Side-chain changes in an antibody Fv directed at toxin Y4kP

Target, toxin Y4kP from Gammaproteobacteria: MLIFWLEAAELDAIEILEYIAQDNITAAYGVYEAIQQQVNHLAEHPKLGRIRRVKGTRELVISGTPYIVAYRVMGEIIQILRILHGAQKWERQFLS

Starting Fv: VH: QITLKESGPTLVKPTQTLTLTCTVSGFSVAEKSVHWIRQPPGKALEWLGVIHWDGKKRYNAAFMSRLTITKDNSKNQVVLTMNNMDPVDTATYYCARMLGWPSGFGYWGQGTLVTVSS VL: DIQMTQSPSSLSASVGDRVTITCKASQDIGIFLAWYQQKPGKAPKLLIYDASKLQTGVPDRFSGSGYGTDFTFTISSLQPEDIATYFCQQYLLYPPTFGQGTKLEIK

Modelled complex:
């Protein structure tokens, strides 16, 4: 399956990495690698994330980080919607 | 095909305000971020700022006191406004878009040379 | 801001030569580095991103390597059409910053 990142998710990732990198570049790279590696697993395991409050969406917990990737499966495409800190509430505006 | 094109004046007098328009096709400025970057003759490129898909902005601190970036989603245009121009601001001005996250700038306009002189 | 310093500032080489350009970041930027080609009067063209990944349509004689602060750009066999200025750019932290460029000429 193909993985497609919405601009909102790309911006989330950029801001998270910049925030971490100001204090610890090694940690920022570790988070980058964790997100990339675990999101890429969705291409072969699209149901790996758990179903959540908003219908049609799933959340993948990024192991080793406090972050969650919100995504949905649309035919042969996986849409990466947002990257959230694990304690944040879901809101409908996170879905395009 | 994705294209960006800068338009506006090519000659500006010192103290005047520069306004440049980036007209975009092949993607929507309501969905993608657009950056402004300039290159003084014979010098390195300088990033000026960005306007994001949701309208949020970020400016290079070196320019933020005189820099404004706005957009019109219905016209698919991004506008750079730079106040109090000086001869050192003579440069080629580009609008650009990143290839994807995280990456460099994969899409550039052709650039427009702006000369600031009396 | 992260300062990007290139070496050399200019270079003259023959067709078929191996060309190497270096870029040094003032602090660790991981892999978040791109290389561009710019010909006179034209916009920059992205060649390499993530330090080593070749952009679609770029010939494989171009390559990049490095991690952290020290990065290398290589043309394995210089061609006449490779006359240009080459520069690096970091995109880990705002503002993105660019190297001053290396002007490449053919003897």
């Amino acid at each position: 399956m193909l993985i497609f990142w919405l601009e909102a998710a790309e911006l989330d990732a950029i801001e998270i990495l910049e925030y971490i990198a100001q204090d610890n570049i090694t940690a920022a790279y570790g988070v980058y690698e964790a997100i990339q590696q675990q999101v890429n697993h969705l291409a072969e395991h699209p149901k790996l994330g758990r179903i959540r409050r908003v219908k049609g969406t799933r959340e993948l917990v990024i192991s080793g980080t406090p972050y969650i990737v919100a995504y949905r499966v649309m035919g042969e495409i996986i849409q990466i919607l947002r990257i959230l800190h694990g304690a944040q509430k879901w809101e409908r505006q996170f879905l395009s | 095909q994705i294209t960006l094109k800068e338009s506006g004046p090519t000659l500006v007098k010192p103290t005047q305000t520069l306004t440049l328009t980036c007209t975009v096709s092949g993607f929507s400025v309501a969905e993608k971020s657009v950056h402004w970057i300039r290159q003084p003759p014979g010098k390195a490129l300088e990033w000026l700022g960005v306007i994001h898909w949701d309208g949020k902005k970020r400016y290079n601190a070196a320019f933020m006191s005189r820099l404004t970036i706005t957009k019109d989603n219905s016209k698919n245009q991004v506008v750079l406004t730079m106040n109090n121009m000086d001869p050192v601001d003579t440069a080629t001005y580009y609008c650009a878009r990143m290839l994807g996250w995280p990456s460099g700038f994969g899409y550039w306009g052709q650039g427009t040379l702006v000369t600031v002189s009396s | 801001d992260i300062q990007m310093t290139q070496s050399p500032s200019s270079l003259s080489a023959s067709v078929g030569d191996r060309v190497t350009i270096t870029c040094k970041a003032s602090q660790d930027i991981g892999i978040f580095l791109a290389w561009y080609q710019q010909k006179p009067g034209k916009a920059p063209k992205l060649l390499i991103y993530d330090a080593s990944k070749l952009q679609t349509g770029v010939p494989d004689r171009f390559s990049g390597s490095g991690y952290g602060t020290d990065f290398t750009f290589t043309i394995s066999s210089l061609q006449p059409e490779d006359i240009a200025t080459y520069f690096c750019q970091q995109y880990l932290l705002y503002p993105p910053t660019f190297g001053q460029g290396t002007k490449l000429e053919i003897k």

The site was a mostly helical surface with acidic residues (Glu7, Glu10, Glu18) beside a hydrophobic stretch (Leu11, Ile14, Leu17, Ala21, Ile25, Tyr29, Tyr32). The heavy chain mainly covered the Glu7 end and the light chain the Ile25 end. Antibody residues carry the prefix H: or L:, target residues have none, and numbering is sequential along each chain.

All structures and binding effects were computed, and none was measured. Each mutant was made from, and compared with, the best design so far, called the template.

L:F32V + L:L92I was predicted to impair binding. In the template, L:Phe32 of CDR-L1 lay against Leu17 and Tyr32, and L:Leu92 of CDR-L3 against Ala21 and Ile25. The mutant could not be placed reliably on the target. Valine may have been too short to replace the aromatic ring, although the two changes were not separated.

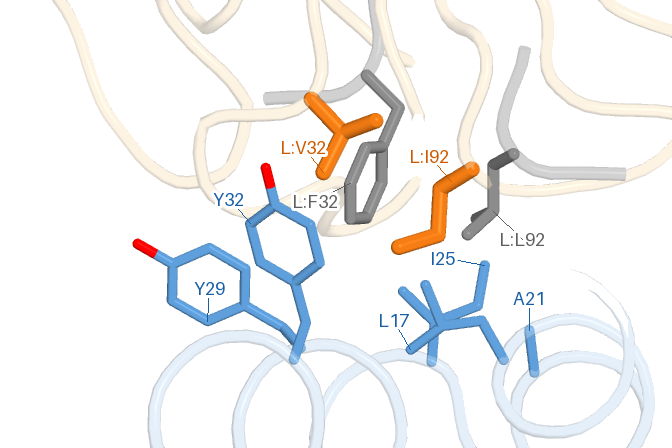
L:F32V + L:L92I near Leu17, Ala21, Ile25 and Tyr32, with old side chains in gray, new ones in orange and target residues in blue. Dashes in these pictures mark polar contacts in a single prediction; the text counts only contacts that most of the models share.

H:R58V + H:W101Y also impaired predicted binding. H:Arg58 of CDR-H2 had formed a salt bridge with Glu18, while H:Trp101 of CDR-H3 had nestled among Trp5, Glu10, Ala13, Ile14, Leu17, Tyr32 and Gln36. No dependable model of the new complex emerged. Valine cannot pair with a carboxylate and tyrosine offers less surface than tryptophan, so either change could have been responsible.

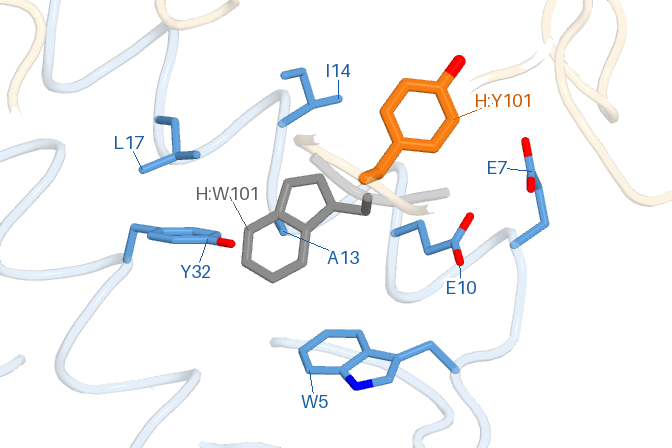
H:W101Y among target Trp5, Glu10, Ile14, Leu17 and Tyr32.

For H:G100L + L:G30E, the prediction was impaired binding. H:Gly100 had only grazed Glu10, and L:Gly30 had done the same with Ile25. The mutant's position on the target was uncertain. Leucine may have crowded CDR-H3, or the added glutamate may have been unwelcome near an acidic site.

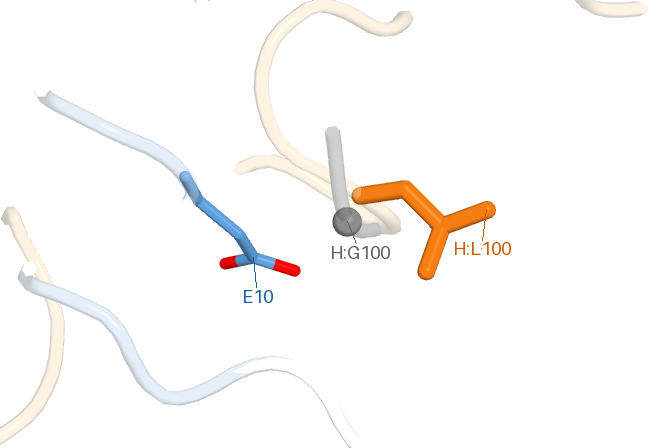
H:G100L beside target Glu10, with the mutant laid onto the template's pose.

L:L92I + L:L93F was predicted to improve binding greatly and became the template. L:Ile92 kept Ala21 and Ile25 and also reached Leu17. L:Phe93 rested on Ala21 and Gln22, where leucine had met Glu18 and Ala21. Nearby, H:Pro102 gained Leu17, L:Phe32 gained Ile25 and L:Asp50 settled against Tyr32, although L:Tyr94 lost a backbone hydrogen bond to Glu18. The pair seemed to fit the hydrophobic stretch more closely, which cast suspicion on L:F32V in the first mutant.

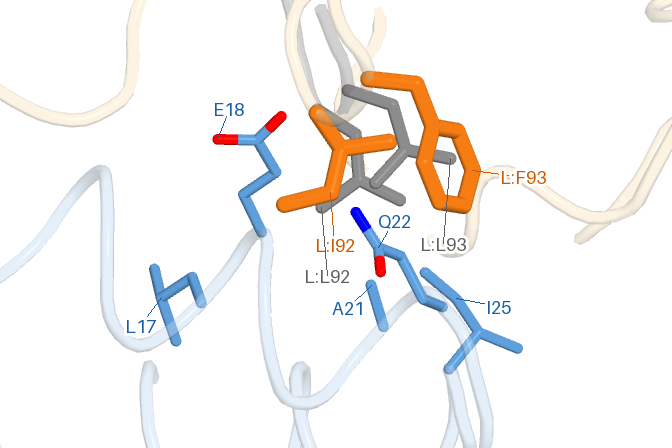
L:L92I + L:L93F with target Leu17, Glu18, Ala21, Gln22 and Ile25.

L:F93T sharply impaired modelled binding. Threonine gave up the contacts with Ala21 and Gln22 and merely brushed Glu18, and L:Asp50 no longer pressed against Tyr32. This single change showed that L:Phe93 mattered in its own right, probably because a broad ring can cover the helix surface around a small alanine, whereas a short polar side chain cannot.

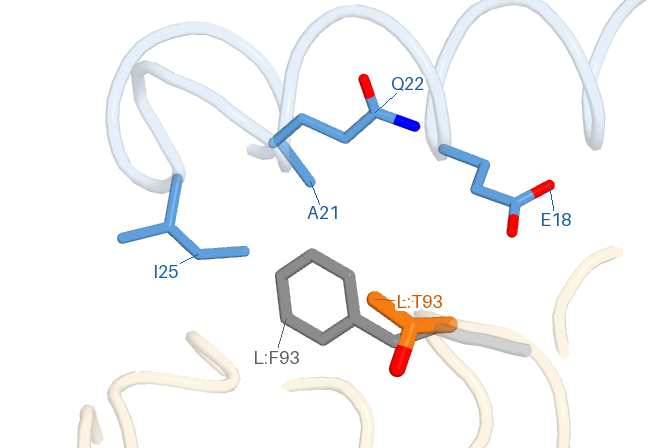
L:F93T facing target Glu18, Ala21, Gln22 and Ile25.

H:K32Y + H:W101F was predicted to impair binding. Both lysine and tyrosine at H:32, in CDR-H1, made only marginal contact. H:Phe101 retained Trp5, Ala13, Tyr32 and Gln36 and made a backbone hydrogen bond to Glu10, but lacked the tryptophan's packing against Glu10, Ile14, Leu17 and Ile35. H:Ser33 lost its backbone hydrogen bond to Glu7, while L:Tyr94 regained its own to Glu18. An underfilled pocket was a likely cause, though not an isolated one.

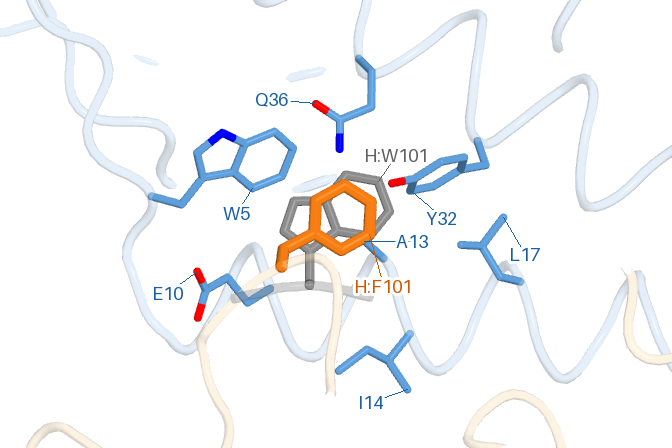
H:W101F among target Trp5, Ala13, Ile14, Leu17, Tyr32 and Gln36.

With H:W101Y + L:I92Y, computed binding was severely impaired. The replaced residues had both touched Leu17, and L:Ile92 had also met Ala21 and Ile25. No trustworthy pose was obtained, so any reason is conjecture: tyrosine may have been too small for the tryptophan's pocket, too bulky for the isoleucine's place, or both.

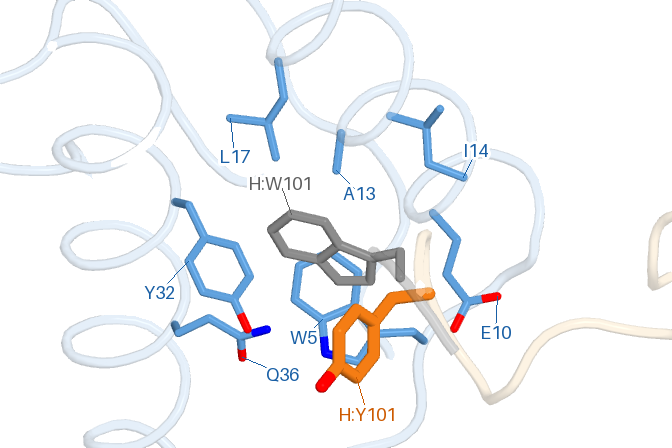
H:W101Y laid onto the template's pose, near target Trp5, Ile14, Leu17 and Tyr32.

L:G30Y + L:F32M was predicted to impair binding strongly. L:Tyr30 made new contacts with Tyr29, Tyr32 and Glu33, including a hydrogen bond to the glutamate. However, L:Met32 held only Tyr32, where phenylalanine had also spanned Leu17, Ile25 and Tyr29. L:Ile31 lost both target tyrosines and H:Pro102 lost Leu17. The gains at the rim apparently did not make up for looser packing in the hydrophobic stretch.

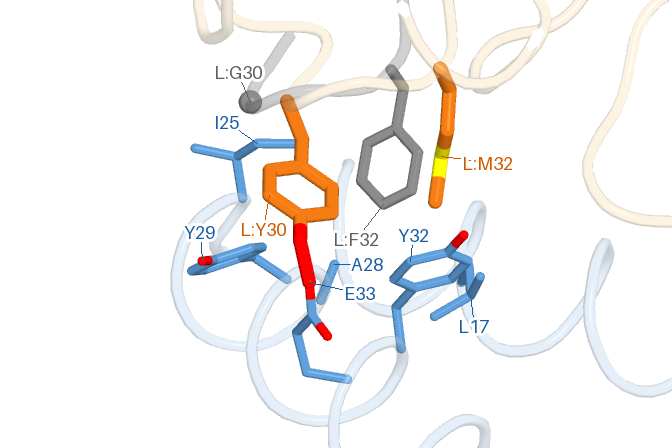
L:G30Y + L:F32M with target Leu17, Ile25, Tyr29, Tyr32 and Glu33.

A large impairment was likewise predicted for L:F32I + L:K53Q. L:Lys53 of CDR-L2 had scarcely reached Tyr32, whereas L:Phe32 had been closely engaged. The mutant had no reliable placement to inspect. Valine, methionine and isoleucine at L:32 had each appeared in a poorer mutant, suggesting a need for a flat ring, although each came with a second change.

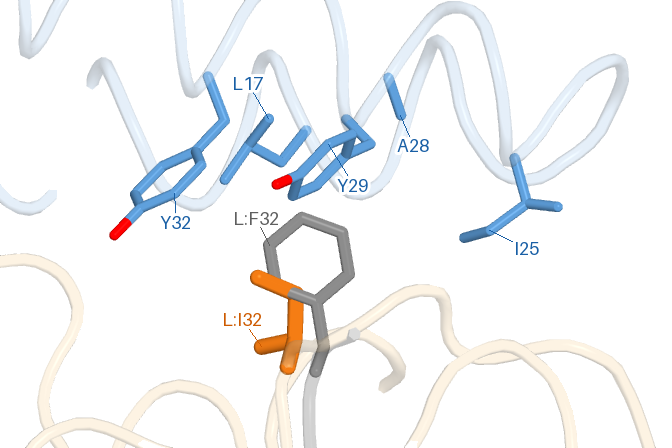
L:F32I beside target Leu17, Ile25, Tyr29 and Tyr32.

L:D50Y + L:I92R greatly impaired predicted binding. L:Asp50 of CDR-L2 had leaned on Tyr32 and hydrogen-bonded to it, and L:Ile92 had occupied a nonpolar patch. The new contacts could not be determined with confidence. Burying a charge among Leu17, Ala21 and Ile25 would probably be costly, and tyrosine at L:50 may have crowded Tyr32.

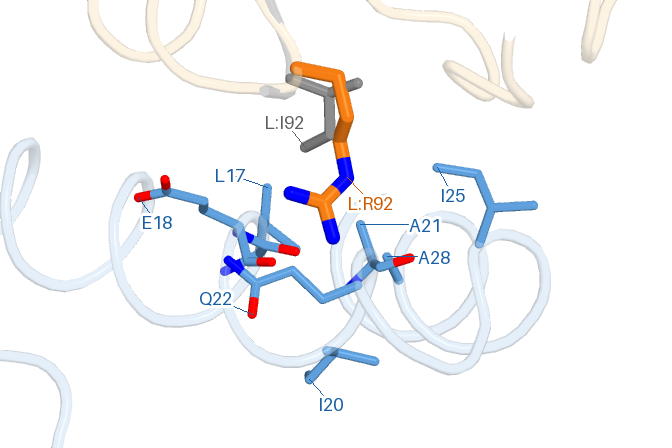
L:I92R laid onto the template's pose, near target Leu17, Ala21 and Ile25.

H:W53Y was predicted to improve binding and was carried forward. In CDR-H2, H:Tyr53 lay against Glu7, Ala8 and Leu11, just as tryptophan had, so the contacts did not explain the gain. A smaller ring with a hydroxyl group may simply suit this partly polar end of the site.

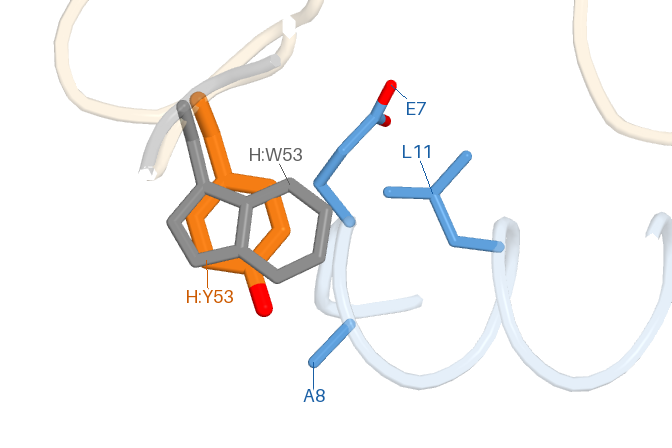
H:W53Y against target Glu7, Ala8 and Leu11.

L:I31V + L:I92L impaired binding in the prediction. L:Val31 preserved the contact with Tyr29, but the restored L:Leu92 touched only Ala21, releasing Leu17 and Ile25. H:Pro102 lost Leu17 and L:Phe32 lost Ile25, while backbone hydrogen bonds formed from H:Trp101 to Glu10 and from L:Tyr94 to Glu18. This reversal of earlier packing gains suggested that the β-branched isoleucine fitted L:92 better, though L:I31V may have contributed.

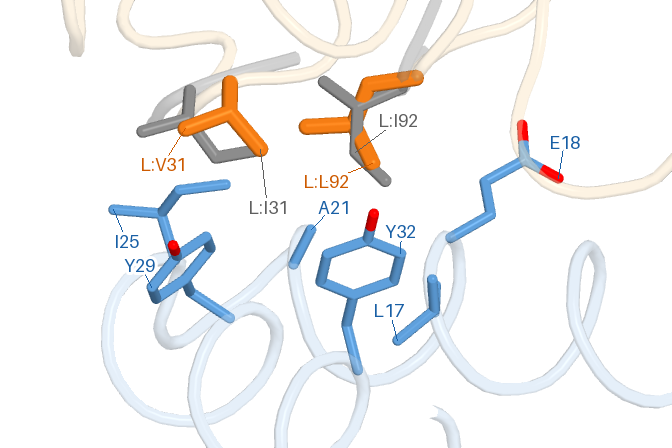
L:I31V + L:I92L with target Leu17, Ala21, Ile25 and Tyr29.

H:A30S + H:M98R improved predicted binding, and both changes entered the template. Neither residue at H:30 made lasting contact with the target. At the base of CDR-H3, H:Arg98 kept the methionine's contact with Ile14 and added salt bridges to Glu7 and Glu10. Arginine, with its aliphatic stem and charged tip, matches a spot where nonpolar and acidic residues meet. It was the likelier source of the gain but was not tested alone.

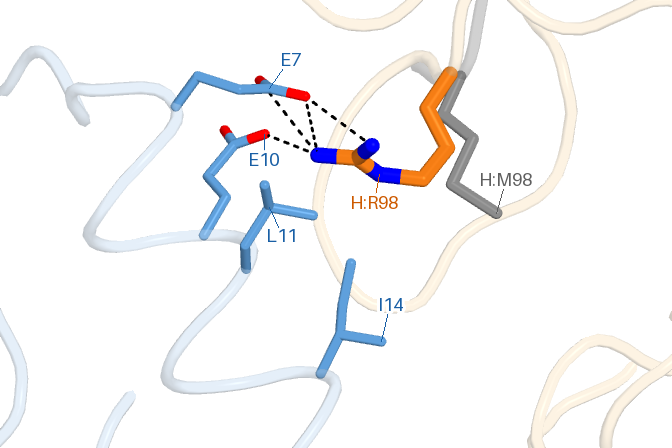
H:M98R near target Glu7, Glu10, Leu11 and Ile14.

H:Y53R was predicted to impair binding severely. H:Arg53 still touched Glu7 and made a backbone hydrogen bond to it, but left Ala8 and Leu11. H:Arg98 lost both salt bridges, although H:Lys32 gained one with Glu10. The change thus appeared to sacrifice aromatic packing and disturb existing charge pairs, even though it brought a positive charge to an acidic surface.

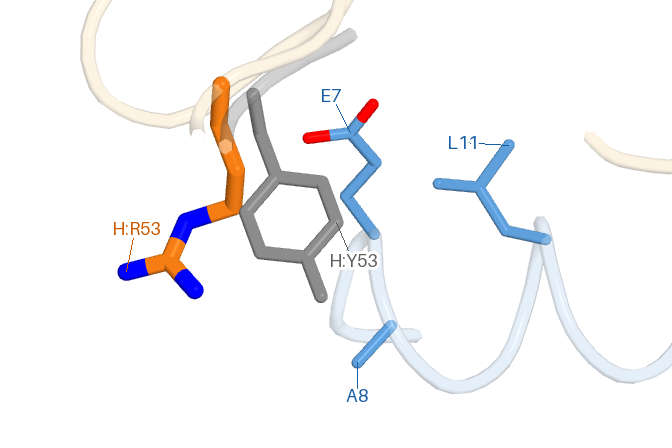
H:Y53R beside target Glu7, Ala8 and Leu11.

For H:S33W + L:D50L, modelled binding was again greatly impaired. H:Ser33 had held Glu7 through backbone and side-chain hydrogen bonds. Tryptophan still hydrogen-bonded to Glu7, without the backbone bond, and spread over Glu7, Glu10, Leu11 and Ile14. H:Arg98 lost its salt bridges and H:Tyr53 lost Leu11, perhaps displaced by the indole. L:Leu50 stayed against Tyr32 without the aspartate's hydrogen bond. New polar contacts elsewhere, including a salt bridge from H:Lys32 to Glu7, did not compensate.

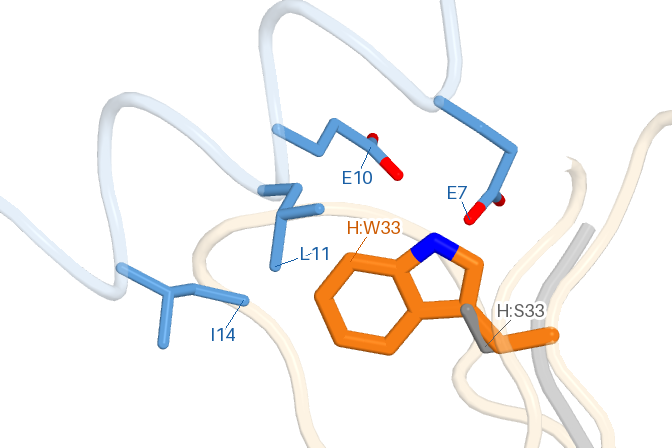
H:S33W with target Glu7, Glu10, Leu11 and Ile14.

The best design carried H:A30S + H:W53Y + H:M98R + L:L92I + L:L93F. Its interface was modelled with confidence, and it was predicted to bind far better than the starting Fv.

Final Fv: VH: QITLKESGPTLVKPTQTLTLTCTVSGFSVSEKSVHWIRQPPGKALEWLGVIHYDGKKRYNAAFMSRLTITKDNSKNQVVLTMNNMDPVDTATYYCARRLGWPSGFGYWGQGTLVTVSS VL: DIQMTQSPSSLSASVGDRVTITCKASQDIGIFLAWYQQKPGKAPKLLIYDASKLQTGVPDRFSGSGYGTDFTFTISSLQPEDIATYFCQQYIFYPPTFGQGTKLEIK

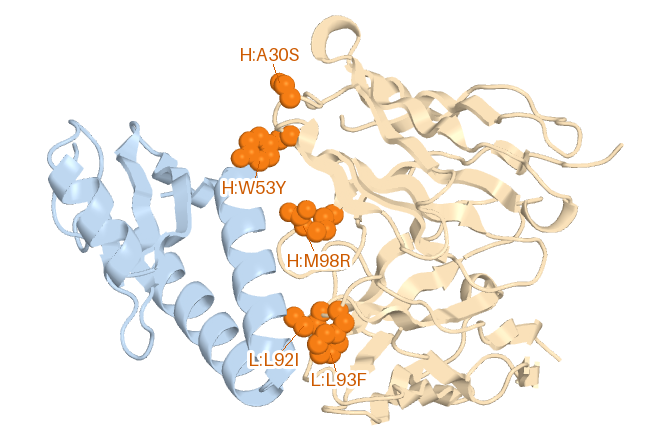
The final complex, with the target in pale blue, the Fv in pale orange and side chains that differ from the start as orange spheres.

Across the hydrophobic stretch, the predictions favored closely fitted nonpolar side chains: tryptophan at H:101 between Ile14, Leu17 and Tyr32, phenylalanine at L:32 against Ile25, Tyr29 and Tyr32, isoleucine at L:92, and phenylalanine at L:93 over Ala21 and Gln22. At the acidic end they favored arginine at H:98 bridging Glu7 and Glu10, a small hydrogen-bonding residue at H:33, and an aromatic ring at H:53, preferably tyrosine. The best design also kept H:Arg58 paired with Glu18 and L:Asp50 bonded to Tyr32.

The predictions disfavored smaller rings at H:101, nonaromatic residues at L:32, a short polar residue at L:93, bulky or charged residues at L:92, larger residues in place of H:Gly100 and L:Gly30, and added bulk or charge that disrupted the H:Arg98 salt bridges. The preferences at H:53 and L:93 rested on single changes, and the others were inferred from pairs.